Designing a minibinder against a Corynebacterium PadR protein

A lone tryptophan stands out in the largely helical binding site on this target, the transcription regulator PadR N-terminal domain-containing protein from Corynebacterium. Every verdict on binding below comes from a predicted interface, so neither structures nor outcomes are measured.

Target sequence: MTFPQPWIRAFMPTAVLRCLRDGPAHGYAIAQSLEALGFGRPKGGSLYPVLGKLEDAGFIEASWAPSESGPGRKTYAITTKGEAELADAHAMLDQLRASLLDAPTTRKDTK

Starting binder, 73 residues: SAPSPFFAFYLIAFLIYMAREAKGDKDLRRRAVRALRRTVREVRENNPDLSGDEKRYLDDVEEYIAEVEDELD

In silico complex, binder last:
Amino acid sequence: MTFPQPWIRAFMPTAVLRCLRDGPAHGYAIAQSLEALGFGRPKGGSLYPVLGKLEDAGFIEASWAPSESGPGRKTYAITTKGEAELADAHAMLDQLRASLLDAPTTRKDTK
Amino acid sequence: SAPSPFFAFYLIAFLIYMAREAKGDKDLRRRAVRALRRTVREVRENNPDLSGDEKRYLDDVEEYIAEVEDELD
């Protein structure tokens, strides 16, 4: 199951931050998580530009896991700023759902 | 905290997509456009230091909102 491209484009940055809330991860692990969520495999470099934009905004930061025999793995971690911005993104999504659906509440008025 | 322009610009693009996809559903189009106008207003209010390119993009979005509102009248 894969979301339509406009949905993937709109919500992949939020989904990336959500994946990183569980802990630091390298790009491959993030791509696997996104694919499992229905965002599809990054093709044509869609994931890494999003990671760059999130890093430039200060929402994530790269760090290196050292290795004795070679370069470390680049891992991404959500920052304190990124966590706050993710909470705002979730609030925006809640507001979007309410604005588009306007479903009657099932609230009971009985005592 | 106040909405960041980062995610709000992604949301704006999505709401434009929704307004286009909902051409056969005036109620959904009104809801999408209302959400779009609110999002643009909040971005401007919460981010007084937007770049010139960002301000120009928001101006373009407001023109689109006005066009759709005229179609819905």
């Amino acid at each position: 199951m894969t979301f339509p491209q406009p949905w993937i484009r709109a919500f992949m940055p939020t989904a990336v931050l959500r994946c990183l809330r569980d802990g630091p991860a390298h790009g491959y692990a993030i791509a696997q998580s996104l694919e499992a969520l229905g965002f599809g495999r990054p093709k044509g470099g869609s994931l890494y530009p999003v990671l760059g934009k999130l890093e430039d905004a200060g929402f994530i930061e790269a760090s290196w896991a050292p290795s004795e025999s070679g370069p470390g793995r680049k891992t991404y971690a959500i920052t304190t700023k990124g966590e706050a911005e993710l909470a705002d993104a979730h609030a925006m999504l809640d507001q979007l759902r309410a604005s588009l659906l306007d479903a009657p509440t099932t609230r009971k008025d009985t005592k | 905290s106040a909405p960041s322009p980062f995610f709000a610009f992604y949301l704006i693009a999505f709401l434009i997509y929704m307004a286009r996809e909902a051409k056969g559903d005036k109620d959904l189009r009104r809801r999408a456009v209302r959400a779009l106008r609110r999002t643009v207003r909040e971005v401007r209010e919460n981010n007084p230091d937007l770049s010139g390119d960002e301000k120009r993009y928001l101006d373009d979005v407001e023109e689109y909102i006005a066009e759709v509102e005229d179609e819905l009248d």

The binder's first helix presents F6, F7, Y10, L11, F14, L15 and Y17, with F14 against the target's tryptophan, W7. Its second helix adds R31 and R38. Each design mutates the reference, meaning the best binder so far, and is compared with it.

Design 1. R31M is predicted to render the binder less potent than the reference. Binder R31 lies against target L100 and forms a salt bridge with target D102. Methionine keeps a long side chain but lacks the charge, a plausible cost, although the variant cannot be placed reliably. The mutation is dropped.

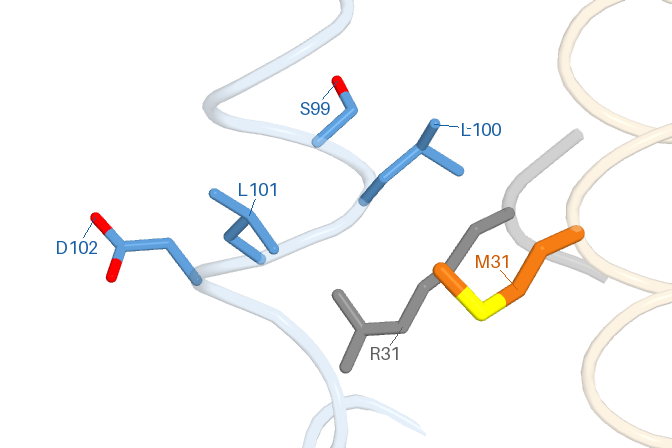
R31M near target L100 and D102, with the old side chain gray, the new one orange and target residues blue. Only one of the repeated predictions is pictured each time, with dashes for its possible hydrogen bonds; the description keeps to bonds found in a majority of the models.

Design 2. F7H in the binder weakens predicted binding and is discarded. The phenylalanine occupies a mostly nonpolar pocket formed by target P13, T14, L17, F59, E85 and A89. No dependable pose emerges with histidine, whose smaller, more polar ring probably suits these surroundings less well.

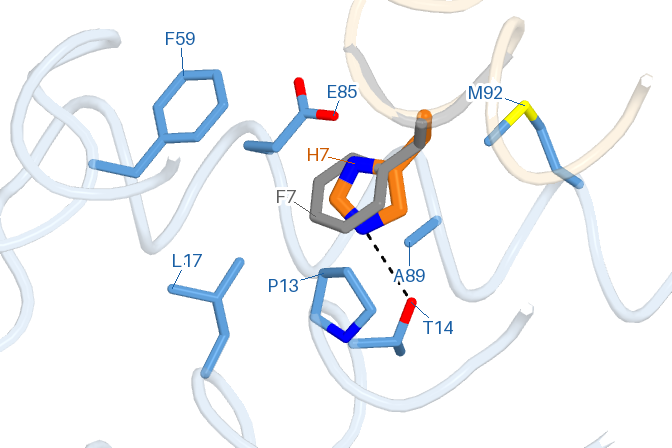
F7H among target P13, T14, L17, F59 and A89.

Design 3. With Y10E, interaction with the target is expected to be disfavoured. Binder Y10 covers target A10 and P13, small nonpolar residues that a short, charged glutamate would probably cover poorly. The variant's own contacts are uncertain, and the reference stands.

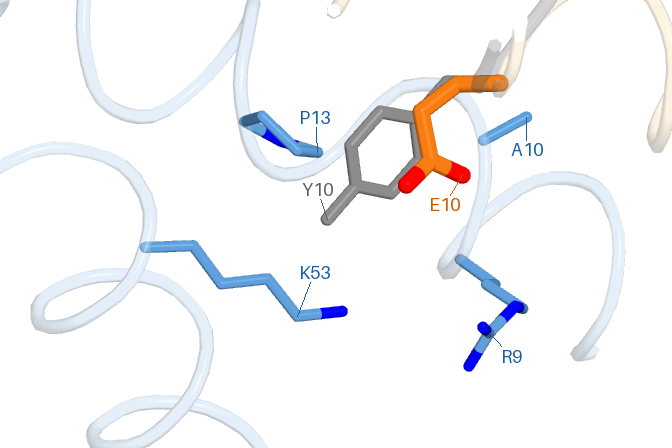
Y10E beside target R9, A10, P13 and K53.

Design 4. The F7S+R31H+R38H variant's computed affinity decreases. The mutations replace the binder's pocket-filling ring, its salt-bridge partner for target D102 and its hydrogen-bond donor to target S99. Any of these could matter, but the new arrangement is unresolved and the loss cannot be apportioned. None is kept.

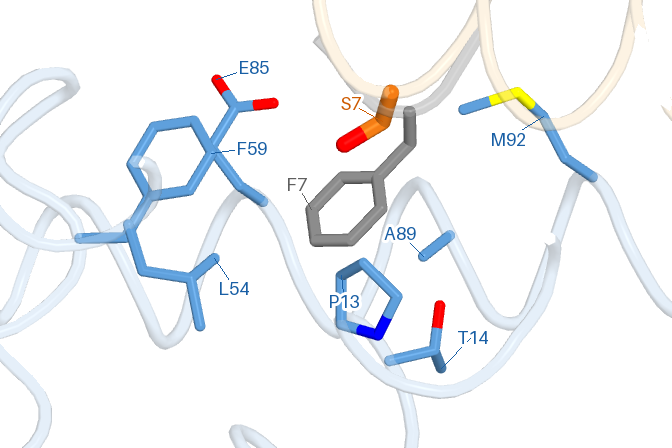
F7S, laid onto the earlier pose, near target P13, T14, F59 and A89.

Design 5. Owing to A2L+A8L+L28P, the modelled complex weakens greatly. In the reference, binder A2 has no steady partner, while A8 and L28 only graze target M92 and L100, respectively. Proline may disrupt helix 2, or leucine at position 8 may crowd the interface, but no reliable pose settles the matter. All are rejected.

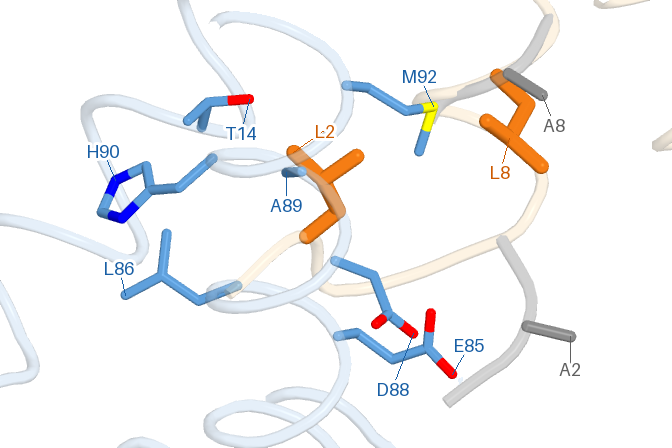
A2L and A8L, laid onto the earlier pose, near target D88, A89 and M92.

Design 6. F7Y is predicted to make the binder less potent. Tyrosine adds only a hydroxyl to the ring lying against target L17, F59 and A89, yet the binder's placement becomes uncertain. Together with F7H, this suggests that the pocket tolerates polar groups poorly. Phenylalanine stays.

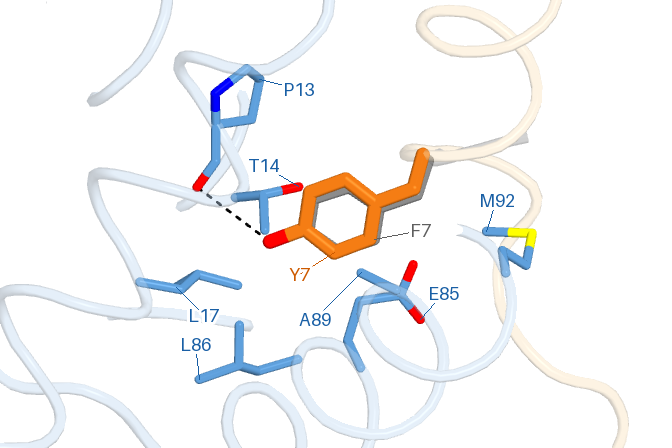
F7Y among target T14, L17, E85 and A89.

Design 7. F6K in the binder weakens computed binding and is set aside. Binder F6 rests on target K53, L54, A57 and F59. Lysine presumably gives up aromatic packing while bringing a positive charge near target K53, though its actual position is undetermined.

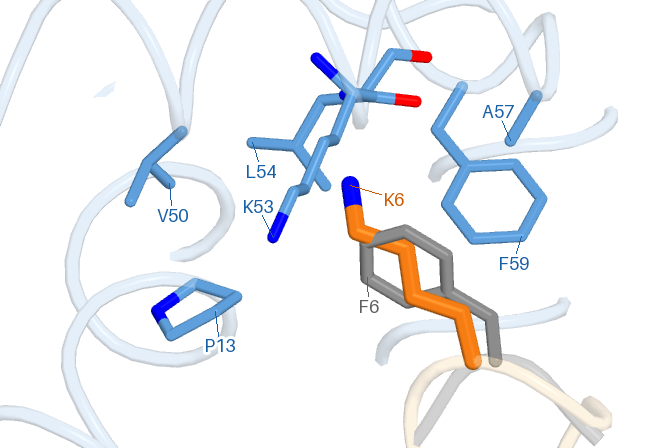
F6K, laid onto the earlier pose, near target K53, L54, A57 and F59.

Design 8. With Y10R, interaction is predicted to be favoured. Arginine preserves the packing on target A10 and P13 and adds a hydrogen bond to the backbone of target R9. Its long stem and donor tip may supply what glutamate cannot. The pose also shifts: binder F7 leaves target P13 and T14 for F11 and L93, binder L11 reaches target F11, and binder F6 loses target A57. The gain may therefore be spread across the interface. This design becomes the reference.

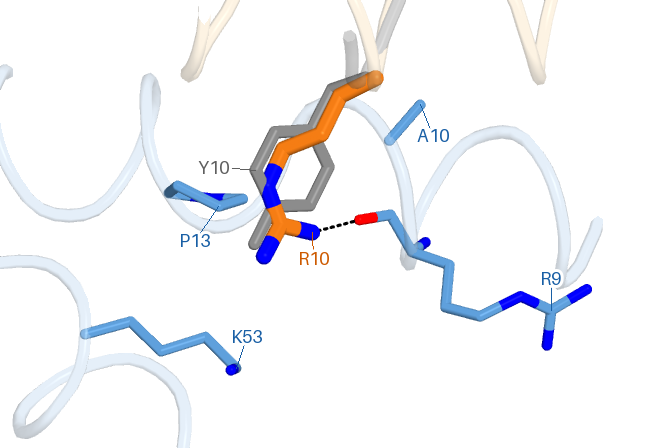
Y10R beside target R9, A10, P13 and K53.

Design 9. The A2G+K26P+E42Q variant's predicted affinity increases. Neutral binder Q42 settles against target M92, which glutamate only brushes, perhaps because an amide is easier to bury. Binder positions 2 and 26 make little or no contact, and binder S1 loses its hydrogen bond to target D88. No mutation can be credited alone, and all are carried forward.

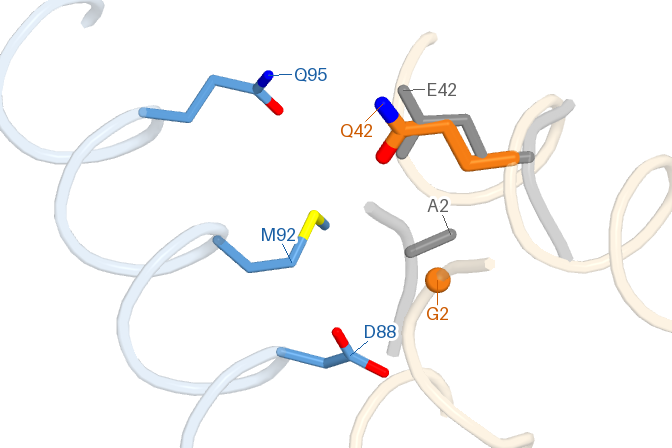
E42Q and A2G with target D88, M92 and Q95.

Design 10. Owing to P3F+K23E+E54Q, the modelled complex strengthens. Binder F3 retains proline's contact with target M92, and the backbones of binder F3 and S4 now hydrogen-bond to target D88, possibly because removing proline frees the loop. Binder R31 gains a bond to the backbone of target L100, binder F6 trades target K53 for E85, and binder Q42 leaves target M92. Binder positions 23 and 54 lack steady contacts but may contribute indirectly. The whole set is kept.

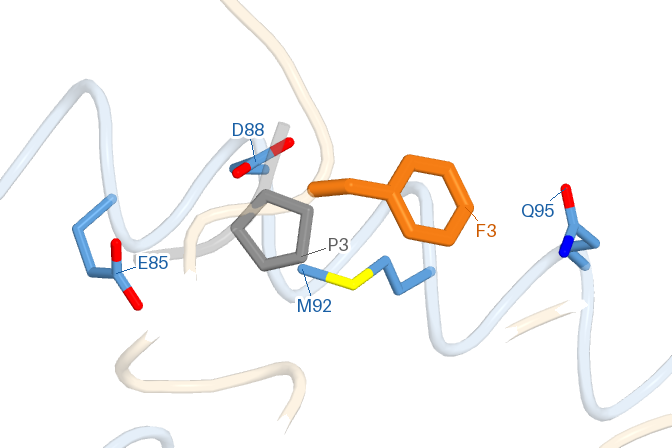
P3F near target E85, D88, M92 and Q95.

Design 11. F3S+R10G+Q42Y is expected to render the binder far less potent. It strips away side chains that cover target M92, A10 and P13, and replaces a glutamine now hydrogen-bonded to target Q95. Glycine may also loosen helix 1. No trustworthy pose separates these effects, and the reference is unchanged.

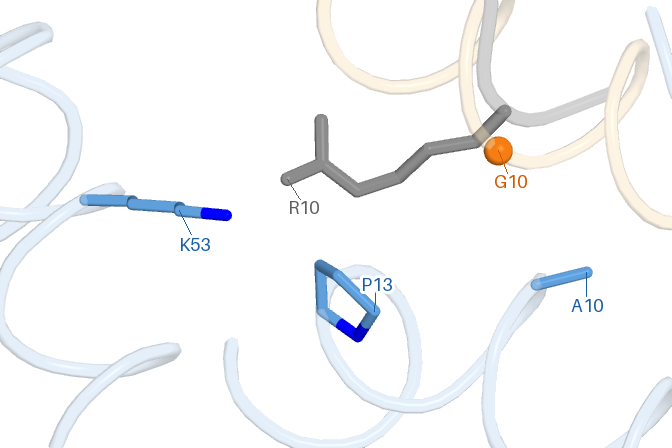
R10G beside target A10, P13 and K53.

Design 12. R31K+D73A in the binder leaves predicted binding about as it is. Lysine keeps the packing and backbone hydrogen bond at target L100 but loses arginine's contacts with target D102 and P104. Binder L15 gains target L96, while binder position 73 has no steady contact. Another long, positive side chain thus seems adequate at position 31, but neither mutation is adopted.

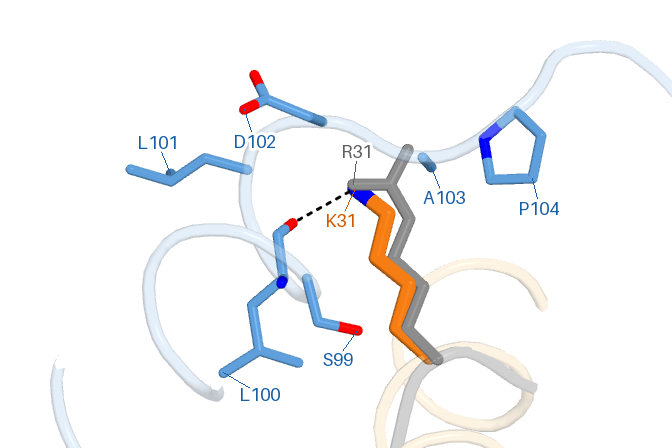
R31K near target L100, D102 and P104.

Design 13. With R31H, interaction is computed to be disfavoured. Histidine touches target L100, A103 and P104, but hydrogen-bonds to the target backbone at S99 instead of L100 and D102. Alongside the methionine and lysine results, this suggests that reach and positive charge both matter. Arginine remains.

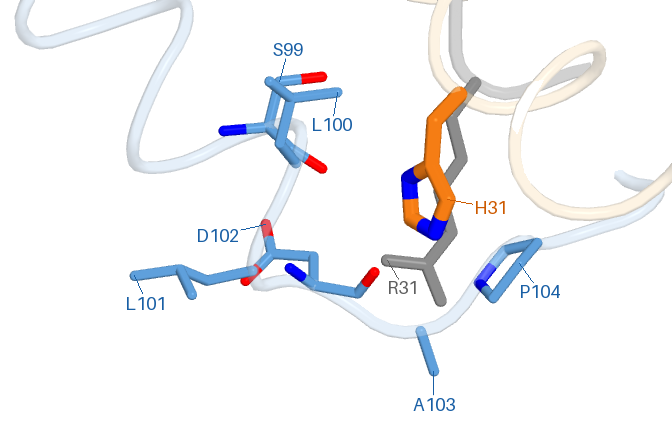
R31H near target S99, L100, A103 and P104.

Design 14. The F6L+F7M+A8E variant's predicted affinity falls sharply. The binder loses both the ring against target L54 and F59 and the ring against target F11, A89, M92 and L93, while acquiring a charge near target M92. Poorer packing and charge burial are both plausible, but the binding geometry is unresolved. The set is discarded.

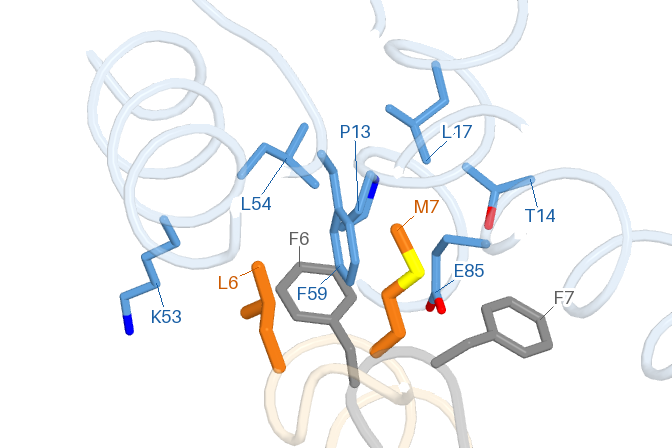
F7M and F6L among target P13, L54, F59 and E85.

Design 15. Owing to A32L+V61A, the complex is predicted to strengthen. Binder L32 packs against target L100, which alanine scarcely reaches. Binder A8 and L15 gain contacts with target M92 and L96, respectively, while binder M18 loses target L100. Better nonpolar coverage is a reasonable explanation, though V61A, without steady target contact, could act through the fold. Both enter the reference.

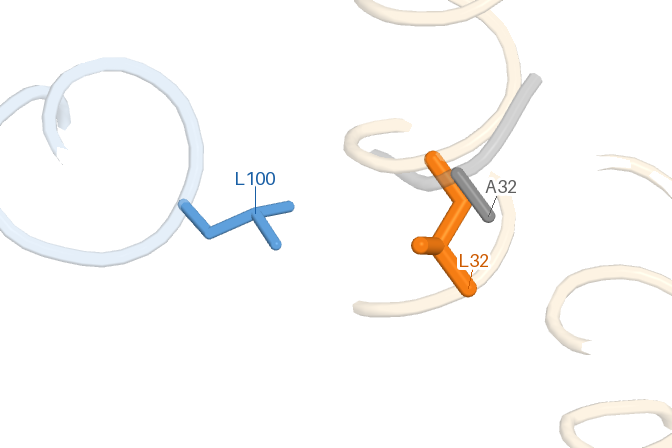
A32L beside target L100.

Design 16. N47A is predicted to render the binder more potent, and it is kept. Neither residue at this loop position contacts the target steadily. Elsewhere, binder M18 gains target W7, binder S4 loses its backbone bond to target D88, and binder F6 loses target P13 and A57. These contacts do not clearly explain the gain.

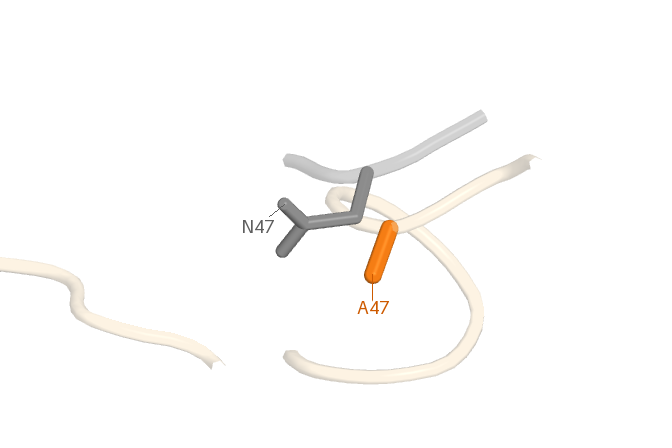
N47A, with no target residue close enough to be drawn.

Design 17. A8S+F14N+A35E in the binder weakens modelled binding. Binder N14 still meets target W7, A10 and F11, but a small amide probably matches this aromatic patch less well than phenylalanine. Binder S8 only skims target M92, and binder F3 loses contact with it. New contacts, including a hydrogen bond from binder E35 to target S99, apparently do not compensate. The cause is not isolated, and none of the mutations is retained.

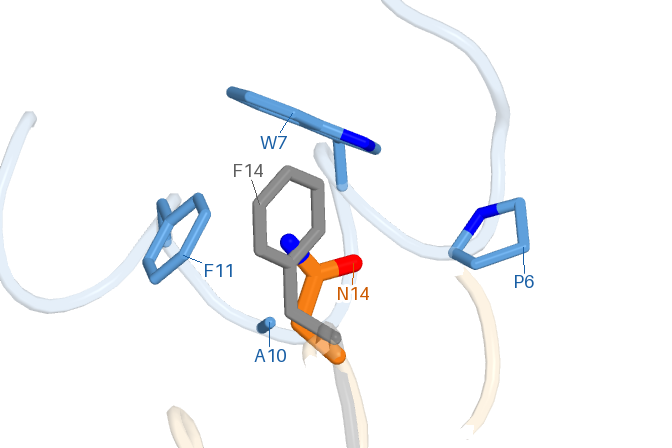
F14N beside target P6, W7, A10 and F11.

Design 16 is the best overall, with a confidently modelled interface and far better predicted binding than the start. It carries A2G+P3F+Y10R+K23E+K26P+A32L+E42Q+N47A+E54Q+V61A.

Final binder: SGFSPFFAFRLIAFLIYMAREAEGDPDLRRRLVRALRRTVRQVRENAPDLSGDQKRYLDDAEEYIAEVEDELD

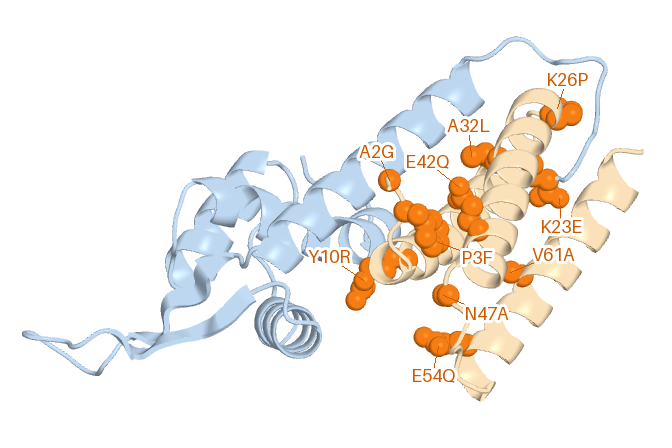
The final complex, with the target pale blue, the binder pale orange and side chains that differ from the start as orange spheres.

Against this target, the predictions favour an aromatic face on binder helix 1: F6 against target L54 and F59, F7 against target F11, A89, M92 and L93, and probably F14 against target W7. At binder position 10 they favour arginine, which covers target A10 and P13 despite the nearby positive charge of target K53. Binder position 31 does best with a long, positive side chain that reaches the target backbone around L100. Evidence from combined mutations also supports binder L32 against target L100, and an N-terminal binder loop that covers target M92 and offers its backbone to target D88.

The predictions disfavour lysine at binder position 6, polar rings at 7, glutamate at 10, and methionine or histidine at 31. Glycine at 10, asparagine at 14 and proline at 28 also warrant caution, although each appears only alongside other mutations.